Client: Which surface of the target does this nanobody cover?

Consultant: It covers a short stretch of helix and the nearby loops of a DUF3203 domain-containing protein from Pseudomonas. All structures and outcomes here come from computer prediction, with nothing measured at the bench.

Client: The target sequence is: MALWKIVFSRHNNTDVLMLDADSAPDVEQASKALLAHARVHFERQEADIDAQPEQTPAVRLAECYGITLTGIARSE

The starting nanobody is: QLQLVESGGGLVQAGGSLRLSCTASGSTFRMGWFRQGPGKEREFVAYILVATGFTRYADSVKGRFTISRDNAKNTLYLQMNSLKSEDTAVYYCAASPPGYVKFSVWGKGTRVTVSS

A model of the two together, with the target as the first chain:
């Protein structure tokens, strides 16, 4: 078990989500964790275009919360 | 004050091609194209997520139109191929500011007329 920093941008601010994982999470795993975090901590923004049925977690972060995953780094 | 300036509109024969450009004066989160045909409501054409390059197209233009962006020039493009008369419209560049999903900044539009 290691602690990972999932770095993200929202409204031109950088923030970090901490995640426990045995190995470096990939973009999909990090994005899923960040999406779960965002649902609890941020307001979902109103859609102005009909949602597509098959969206990756990274696309949902962008389209629903205006969030971009910017980095994944091991924490000490 | 984010501003968007479109160019590239004009008169083109059906089956022809045209490329639209839009230069943004500042940072954006999403950039896209909308259009409004005569007597019609404004409709979505395509957008790109600036950070990831993800693109989405309206069904009516898939396979014929390509959205792209030159990151260094902060310029959005729409390559329109196999143009049809129903593509006749004023085309608007639109953008959302960083961290915002909604398209809230709009250009003045560029007219595209497709003739037979």
């Amino acid at each position: 078990m290691a602690l990972w920093k999932i770095v993200f941008s929202r409204h031109n601010n950088t923030d970090v989500l901490m995640l426990d994982a045995d190995s470096a999470p990939d973009v999909e795993q990090a994005s899923k964790a960040l999406l779960a975090h965002a649902r609890v901590h941020f307001e979902r923004q109103e859609a102005d275009i009909d949602a597509q049925p098959e969206q990756t977690p990274a696309v949902r972060l962008a389209e629903c919360y205006g969030i971009t995953l910017t980095g994944i780094a091991r924490s000490e | 004050q984010l501003q968007l300036v479109e160019s590239g509109g004009g008169l083109v024969q059906a089956g022809g091609s045209l490329r639209l450009s839009c230069t943004a004066s500042g940072s954006t989160f999403r950039m896209g194209w909308f259009r409004q045909g005569p007597g019609k409501e404004r409709e979505f054409v395509a957008y790109i997520l600036v950070a990831t390059g993800f693109t989405r197209y309206a069904d009516s233009v898939k396979g014929r139109f390509t959205i792209s962006r030159d990151n260094a020039k902060n310029t959005l493009y729409l390559q329109m191929n196999s143009l049809k008369s129903e593509d006749t419209a004023v085309y608007y560049c639109a953008a959302s500011p960083p961290g915002y999903v909604k398209f809230s900044v709009w250009g003045k539009g560029t007219r595209v007329t497709v003739s037979s």

Numbering runs sequentially along each chain, without an antibody scheme. The first round swaps the binder's phenylalanine 54 to tyrosine, where the ring rests on target Val59. What happens?

Consultant: The swap is computed to be favorable, so this variant becomes the parent, the best design so far and the base for further swaps. Tyr54 keeps the Val59 contact. Binder Arg30 gains a salt bridge to target Glu63, while binder Tyr47 and Arg56 pack against target Glu63 and Ile49, respectively. The hydroxyl has no evident partner, so its benefit may be indirect.

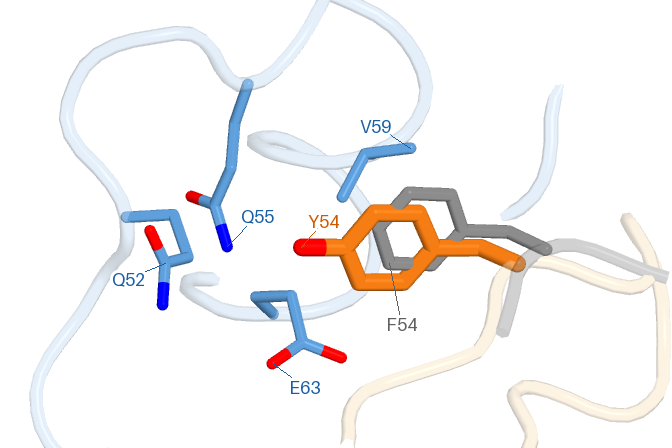
Phenylalanine 54 to tyrosine, with the old side chain gray, the new one orange, and target Gln52, Gln55, Val59 and Glu63 blue. Dashes in these pictures mark polar contacts in a single prediction; the text follows the consensus of the predictions, so the two can differ.

Client: What about tyrosine 100 to proline? The tyrosine lies against target His11.

Consultant: The predicted effect is negative, and the binder cannot be placed reliably. Proline removes the aromatic ring and constrains the backbone, either of which could unsettle this loop.

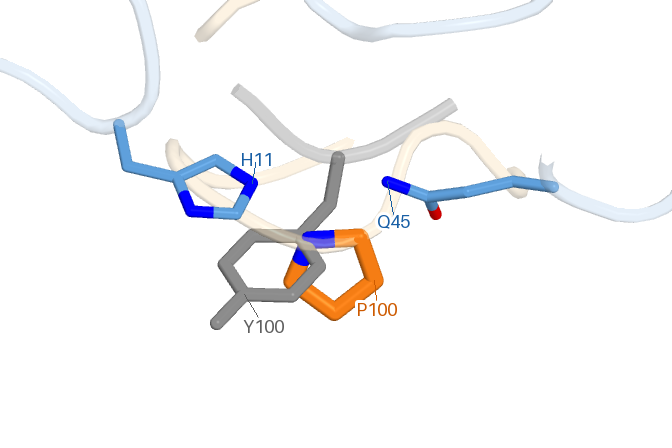
Tyrosine 100 to proline, beside target His11 and Gln45.

Client: Next come phenylalanine 29 to tryptophan and arginine 56 to histidine. Phe29 touches target Ala62 and Gly66; Arg56 touches target Ile49 and Gln52 and hydrogen-bonds to the Asp50 backbone.

Consultant: The pair is predicted to destabilize the complex greatly, leaving no dependable pose. Tryptophan may be too bulky or histidine too short, but their effects cannot be separated.

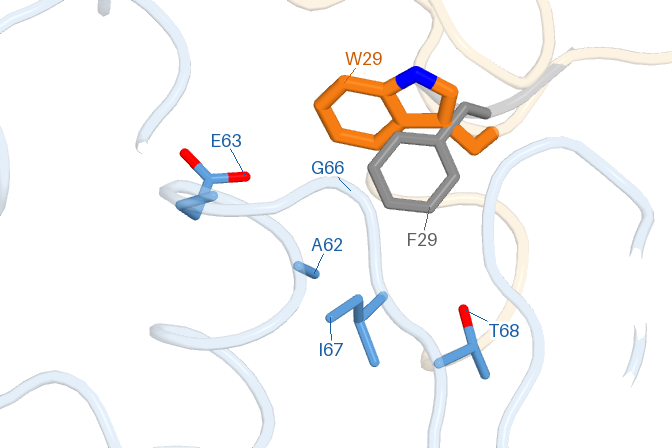
Phenylalanine 29 to tryptophan, overlaid on the parent's pose near target Ala62, Gly66 and Thr68.

Client: And proline 98 to aspartate with valine 101 to alanine? Pro98 contacts target Asn12. Val101 contacts target Gln45 and Glu63, and its backbone hydrogen-bonds to Gln45.

Consultant: This is predicted to boost binding, and both swaps enter the parent. Ala101 keeps both Gln45 interactions, while Asp98 only grazes target His11 and Asn12. Binder Tyr100 gains a hydrogen bond to His11 as Gly99 loses one, and binder Arg30 loses its salt bridge to target Asp48. Removing a rigid ring and a branched side chain may let the loop settle differently.

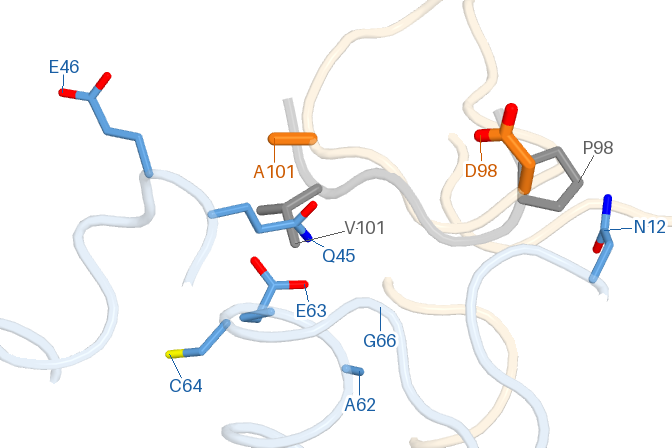
Proline 98 to aspartate and valine 101 to alanine, with target Asn12, Gln45 and Glu63.

Client: How about glycine 99 to serine plus tyrosine 100 to valine? The glycine backbone hydrogen-bonds to target Gln45, and the tyrosine both packs against and bonds to target His11.

Consultant: The predicted effect is strongly negative, and the arrangement is uncertain. Valine cannot reproduce the ring or its hydroxyl, and the loop may need a backbone shape that glycine adopts more easily than serine.

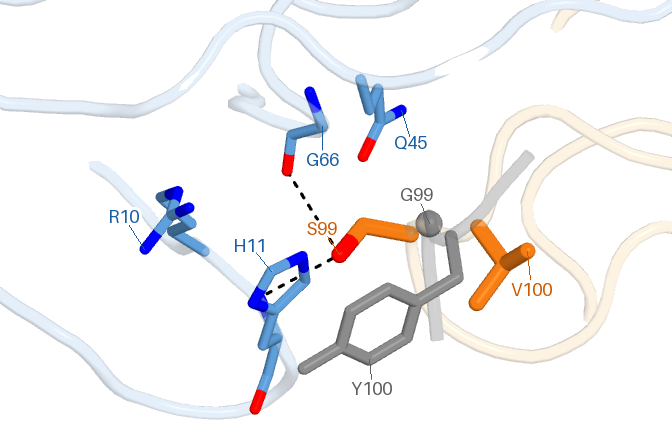
Glycine 99 to serine and tyrosine 100 to valine, near target His11 and Gln45.

Client: Take arginine 56 to tyrosine with alanine 101 to valine. In this parent, Arg56 forms a salt bridge with target Asp48 and touches Gln52, while Ala101 holds target Gln45.

Consultant: That is computed to be highly unfavorable, with no trustworthy contacts to inspect. Valine is compatible with the starting interface, so I suspect the loss of arginine's positive charge beside an acidic loop, though this round does not isolate it.

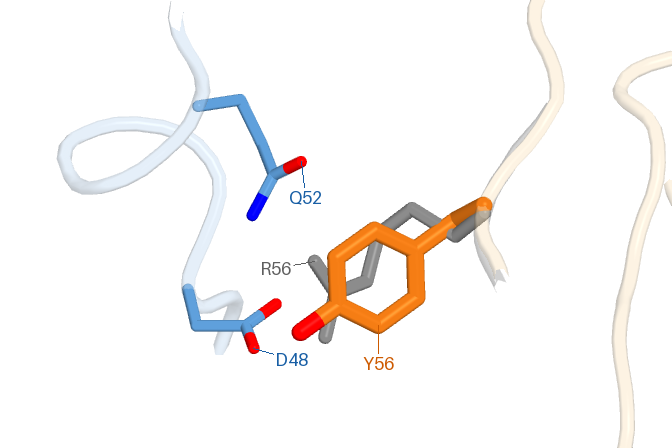
Arginine 56 to tyrosine, superimposed on the parent's pose beside target Asp48 and Gln52.

Client: What does aspartate 98 to proline do alone? The aspartate only brushes target His11 and Asn12.

Consultant: It is predicted to diminish binding sharply, and no clear pose emerges. Asp98 therefore matters, at least alongside Ala101. Its sparse contacts do not explain why, but proline's restricted backbone and missing amide hydrogen might.

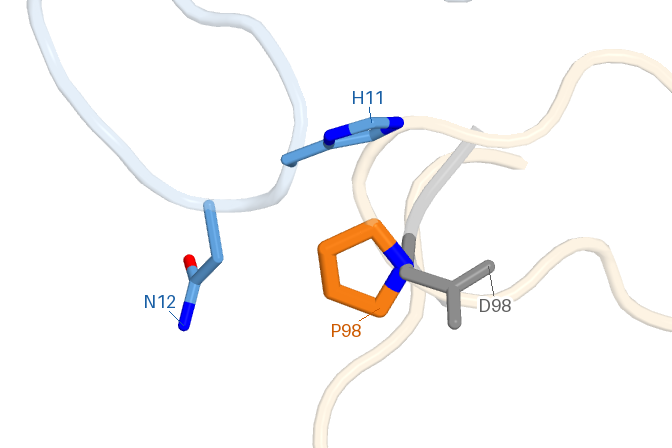
Aspartate 98 to proline, next to target His11 and Asn12.

Client: Another round pairs leucine 49 to asparagine with arginine 56 to tyrosine. Binder Leu49 sits against target Val59, Ala62 and Glu63, and Arg56 meets target Asp48 and Gln52.

Consultant: Together they are predicted to destabilize the complex severely, and the binder's placement is unresolved. The lost salt bridge is again a plausible cause, while asparagine's share cannot be read from this pair.

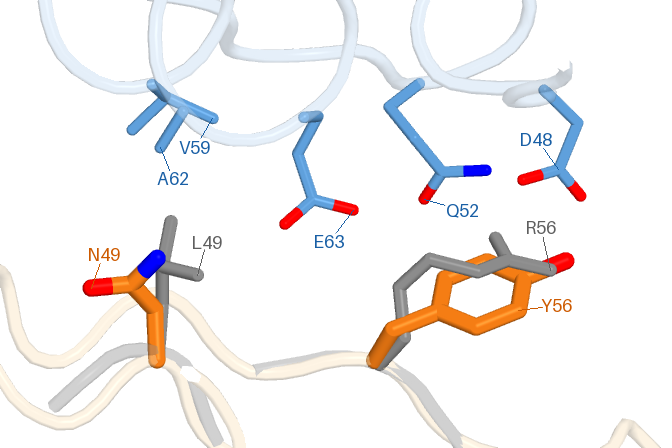
Leucine 49 to asparagine and arginine 56 to tyrosine, laid over the parent's pose with target Asp48, Gln52, Val59 and Glu63.

Client: What of phenylalanine 29 to tyrosine and alanine 101 to glutamine? Phe29 covers target Ala62 and Gly66, and Ala101 adjoins target Gln45.

Consultant: The combination is computed to be very unfavorable. Without a reliable structure, I can only suggest that the hydroxyl suits that small nonpolar patch poorly, or that glutamine crowds the loop.

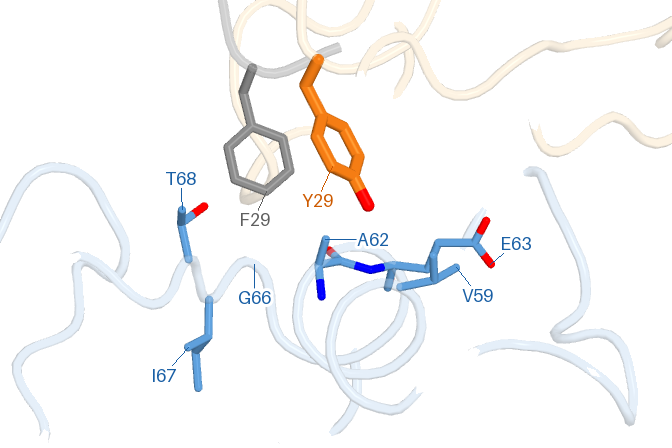
Phenylalanine 29 to tyrosine, facing target Ala62, Gly66 and Thr68.

Client: Then tyrosine 54 to phenylalanine with tyrosine 100 to isoleucine? Tyr54 now touches target Ile49 and Val59, and Tyr100 engages target His11.

Consultant: The predicted effect is large and negative, with no convincing pose. This undoes the favorable first swap and removes the ring that meets His11, so both changes may contribute.

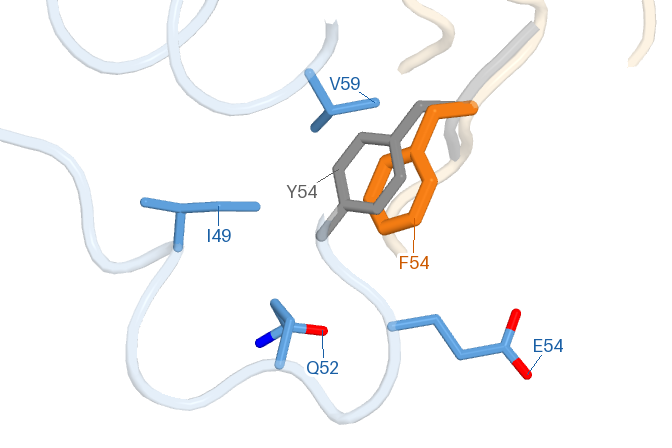
Tyrosine 54 to phenylalanine, placed on the parent's pose near target Ile49, Gln52 and Val59.

Client: Consider arginine 56 to histidine with aspartate 98 to asparagine. Arg56 pairs with target Asp48 and touches Gln52; Asp98 skims target His11 and Asn12.

Consultant: This is predicted to diminish binding greatly. His56 hydrogen-bonds to target Gln52 and the Asp50 backbone, Asn98 bonds to target Asn12, and binder Phe34 reaches target Ile49. However, the Asp48 salt bridge disappears, as does the hydrogen bond from binder Tyr100 to His11. The new neutral contacts apparently cannot make up for those losses.

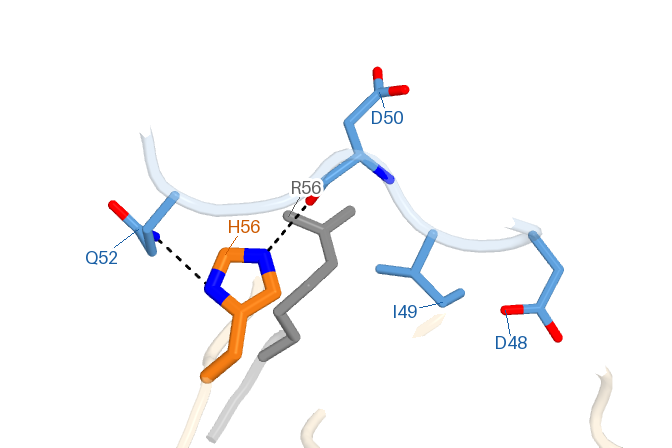
Arginine 56 to histidine, among target Asp48, Ile49, Asp50 and Gln52.

Client: And proline 97 to leucine with glycine 99 to alanine? Pro97 hardly reaches target Asn12, while the Gly99 backbone bonds to target Gln45.

Consultant: The pair is computed to be strongly unfavorable, and its contacts are uncertain. Proline and glycine both have unusual backbone preferences, so replacing them may distort the loop.

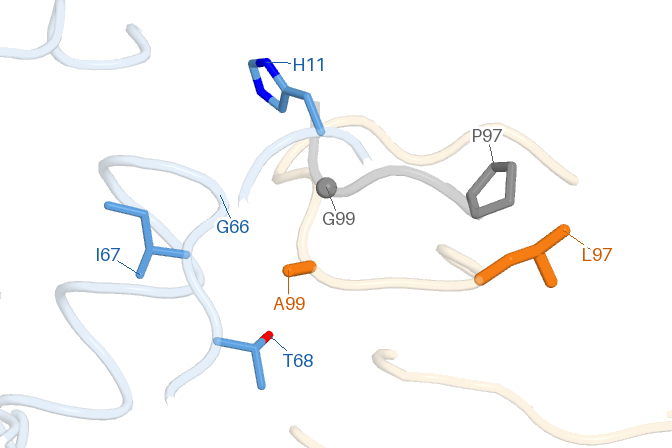
Proline 97 to leucine and glycine 99 to alanine, with target His11, Gly66 and Thr68.

Client: Suppose arginine 56 to tyrosine accompanies aspartate 98 to proline. Arg56 again contacts target Asp48 and Gln52, and Asp98 lightly meets target His11 and Asn12.

Consultant: That is predicted to destabilize the complex markedly, with no well-defined pose. The proline is costly alone in this parent, so the round says little about the tyrosine.

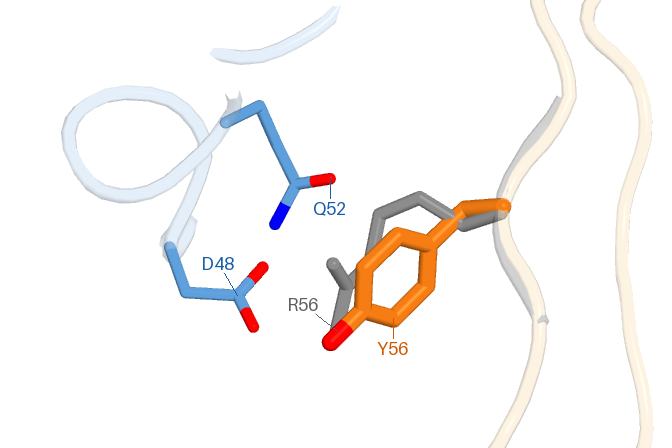
Arginine 56 to tyrosine, mapped onto the parent's pose by target Asp48 and Gln52.

Client: How about leucine 49 to asparagine with threonine 52 to valine? Binder Leu49 contacts target Val59, Ala62 and Glu63, and binder Thr52 touches Val59.

Consultant: The predicted effect is positive, and both swaps join the parent. Asn49 hydrogen-bonds to target Glu63, while Val52 spreads across target Ala58, Val59 and Ala62. Valine may take over the nonpolar packing as asparagine serves the acidic side chain, though neither is tested alone. Binder Arg30 and Tyr54 gain hydrogen bonds to the backbones of target Ile49 and Gln52, respectively, and Tyr54 also meets target Ala51. Binder Tyr100 loses its bond to target His11.

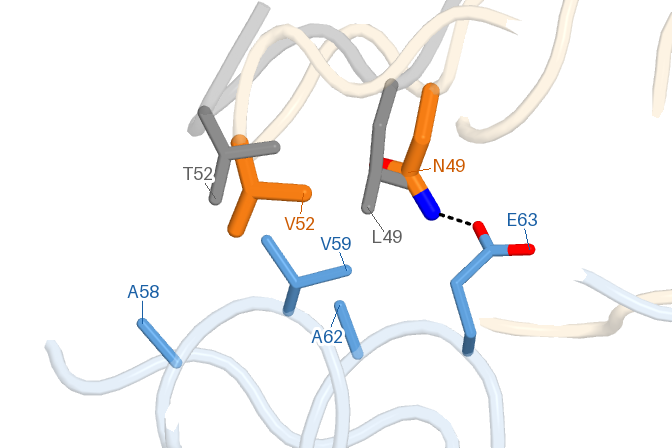
Leucine 49 to asparagine and threonine 52 to valine, against target Ala58, Val59, Ala62 and Glu63.

Client: What follows from aspartate 98 to serine plus phenylalanine 103 to asparagine? Asp98 now shares a backbone hydrogen bond with target His11 and touches Asn12. Phe103 rests on target Asp48 and bonds to it through its own backbone.

Consultant: They are predicted to diminish binding steeply, leaving the pose in doubt. Both new residues could in principle keep those backbone bonds, which suggests that the original side chains supply packing or position the loop.

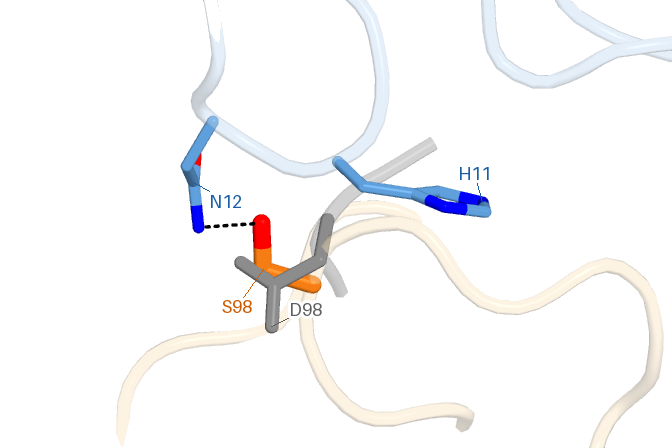
Aspartate 98 to serine, beside target His11 and Asn12.

Client: And alanine 101 to leucine with phenylalanine 103 to aspartate? Ala101 fits against target Gln45 and Ala47, and Phe103 against target Asp48.

Consultant: This is computed to be highly unfavorable, so the parent stands. No reliable geometry is available, but leucine may overfill the space, and aspartate may repel target Asp48.

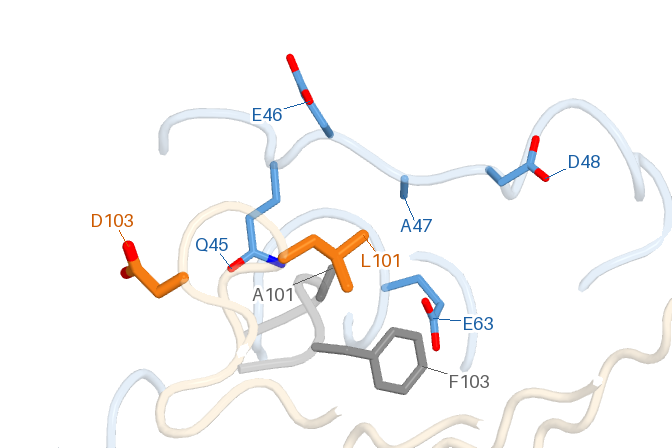
Alanine 101 to leucine and phenylalanine 103 to aspartate, near target Gln45, Ala47 and Asp48.

Client: Which design ranks highest overall?

Consultant: The one carrying Asn49, Val52, Tyr54, Asp98 and Ala101, which is predicted to bind far better than the start. Its sequence is: QLQLVESGGGLVQAGGSLRLSCTASGSTFRMGWFRQGPGKEREFVAYINVAVGYTRYADSVKGRFTISRDNAKNTLYLQMNSLKSEDTAVYYCAASPDGYAKFSVWGKGTRVTVSS

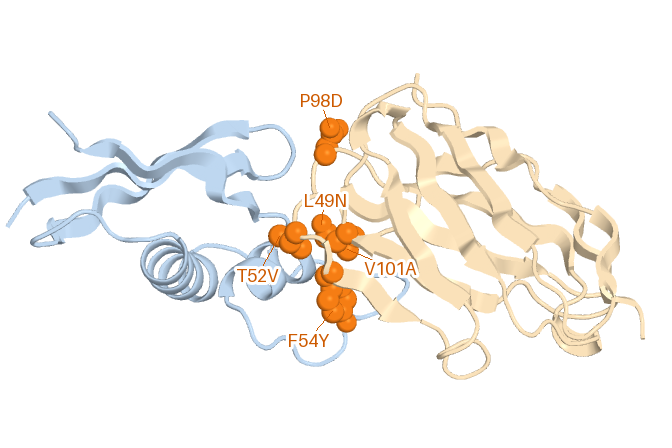
The whole final complex, with the target pale blue, the binder pale orange, and side chains that differ from the start as orange spheres.

Client: So what does this target want from a binder?

Consultant: Along the target helix, the predictions favor nonpolar packing from binder Phe29, Val52 and Tyr54, with binder Arg30, Tyr47 and Asn49 as polar partners for target Glu63. At the acidic loop, they favor aromatic residues at binder positions 44 and 47 around target Ile49, along with positive side chains: binder Arg56 reaches the target's Asp50 backbone, and binder Lys102 pairs with target Glu46. In the binder's long loop, they favor aspartate at 98, glycine at 99, a small residue at 101 and aromatic rings at 100 and 103.

They argue against proline at 100, or at 98 alongside Ala101. They also discourage replacing Arg56, enlarging residues 29, 99 or 101, and putting a small polar or acidic residue at 103, although those warnings rest on paired swaps.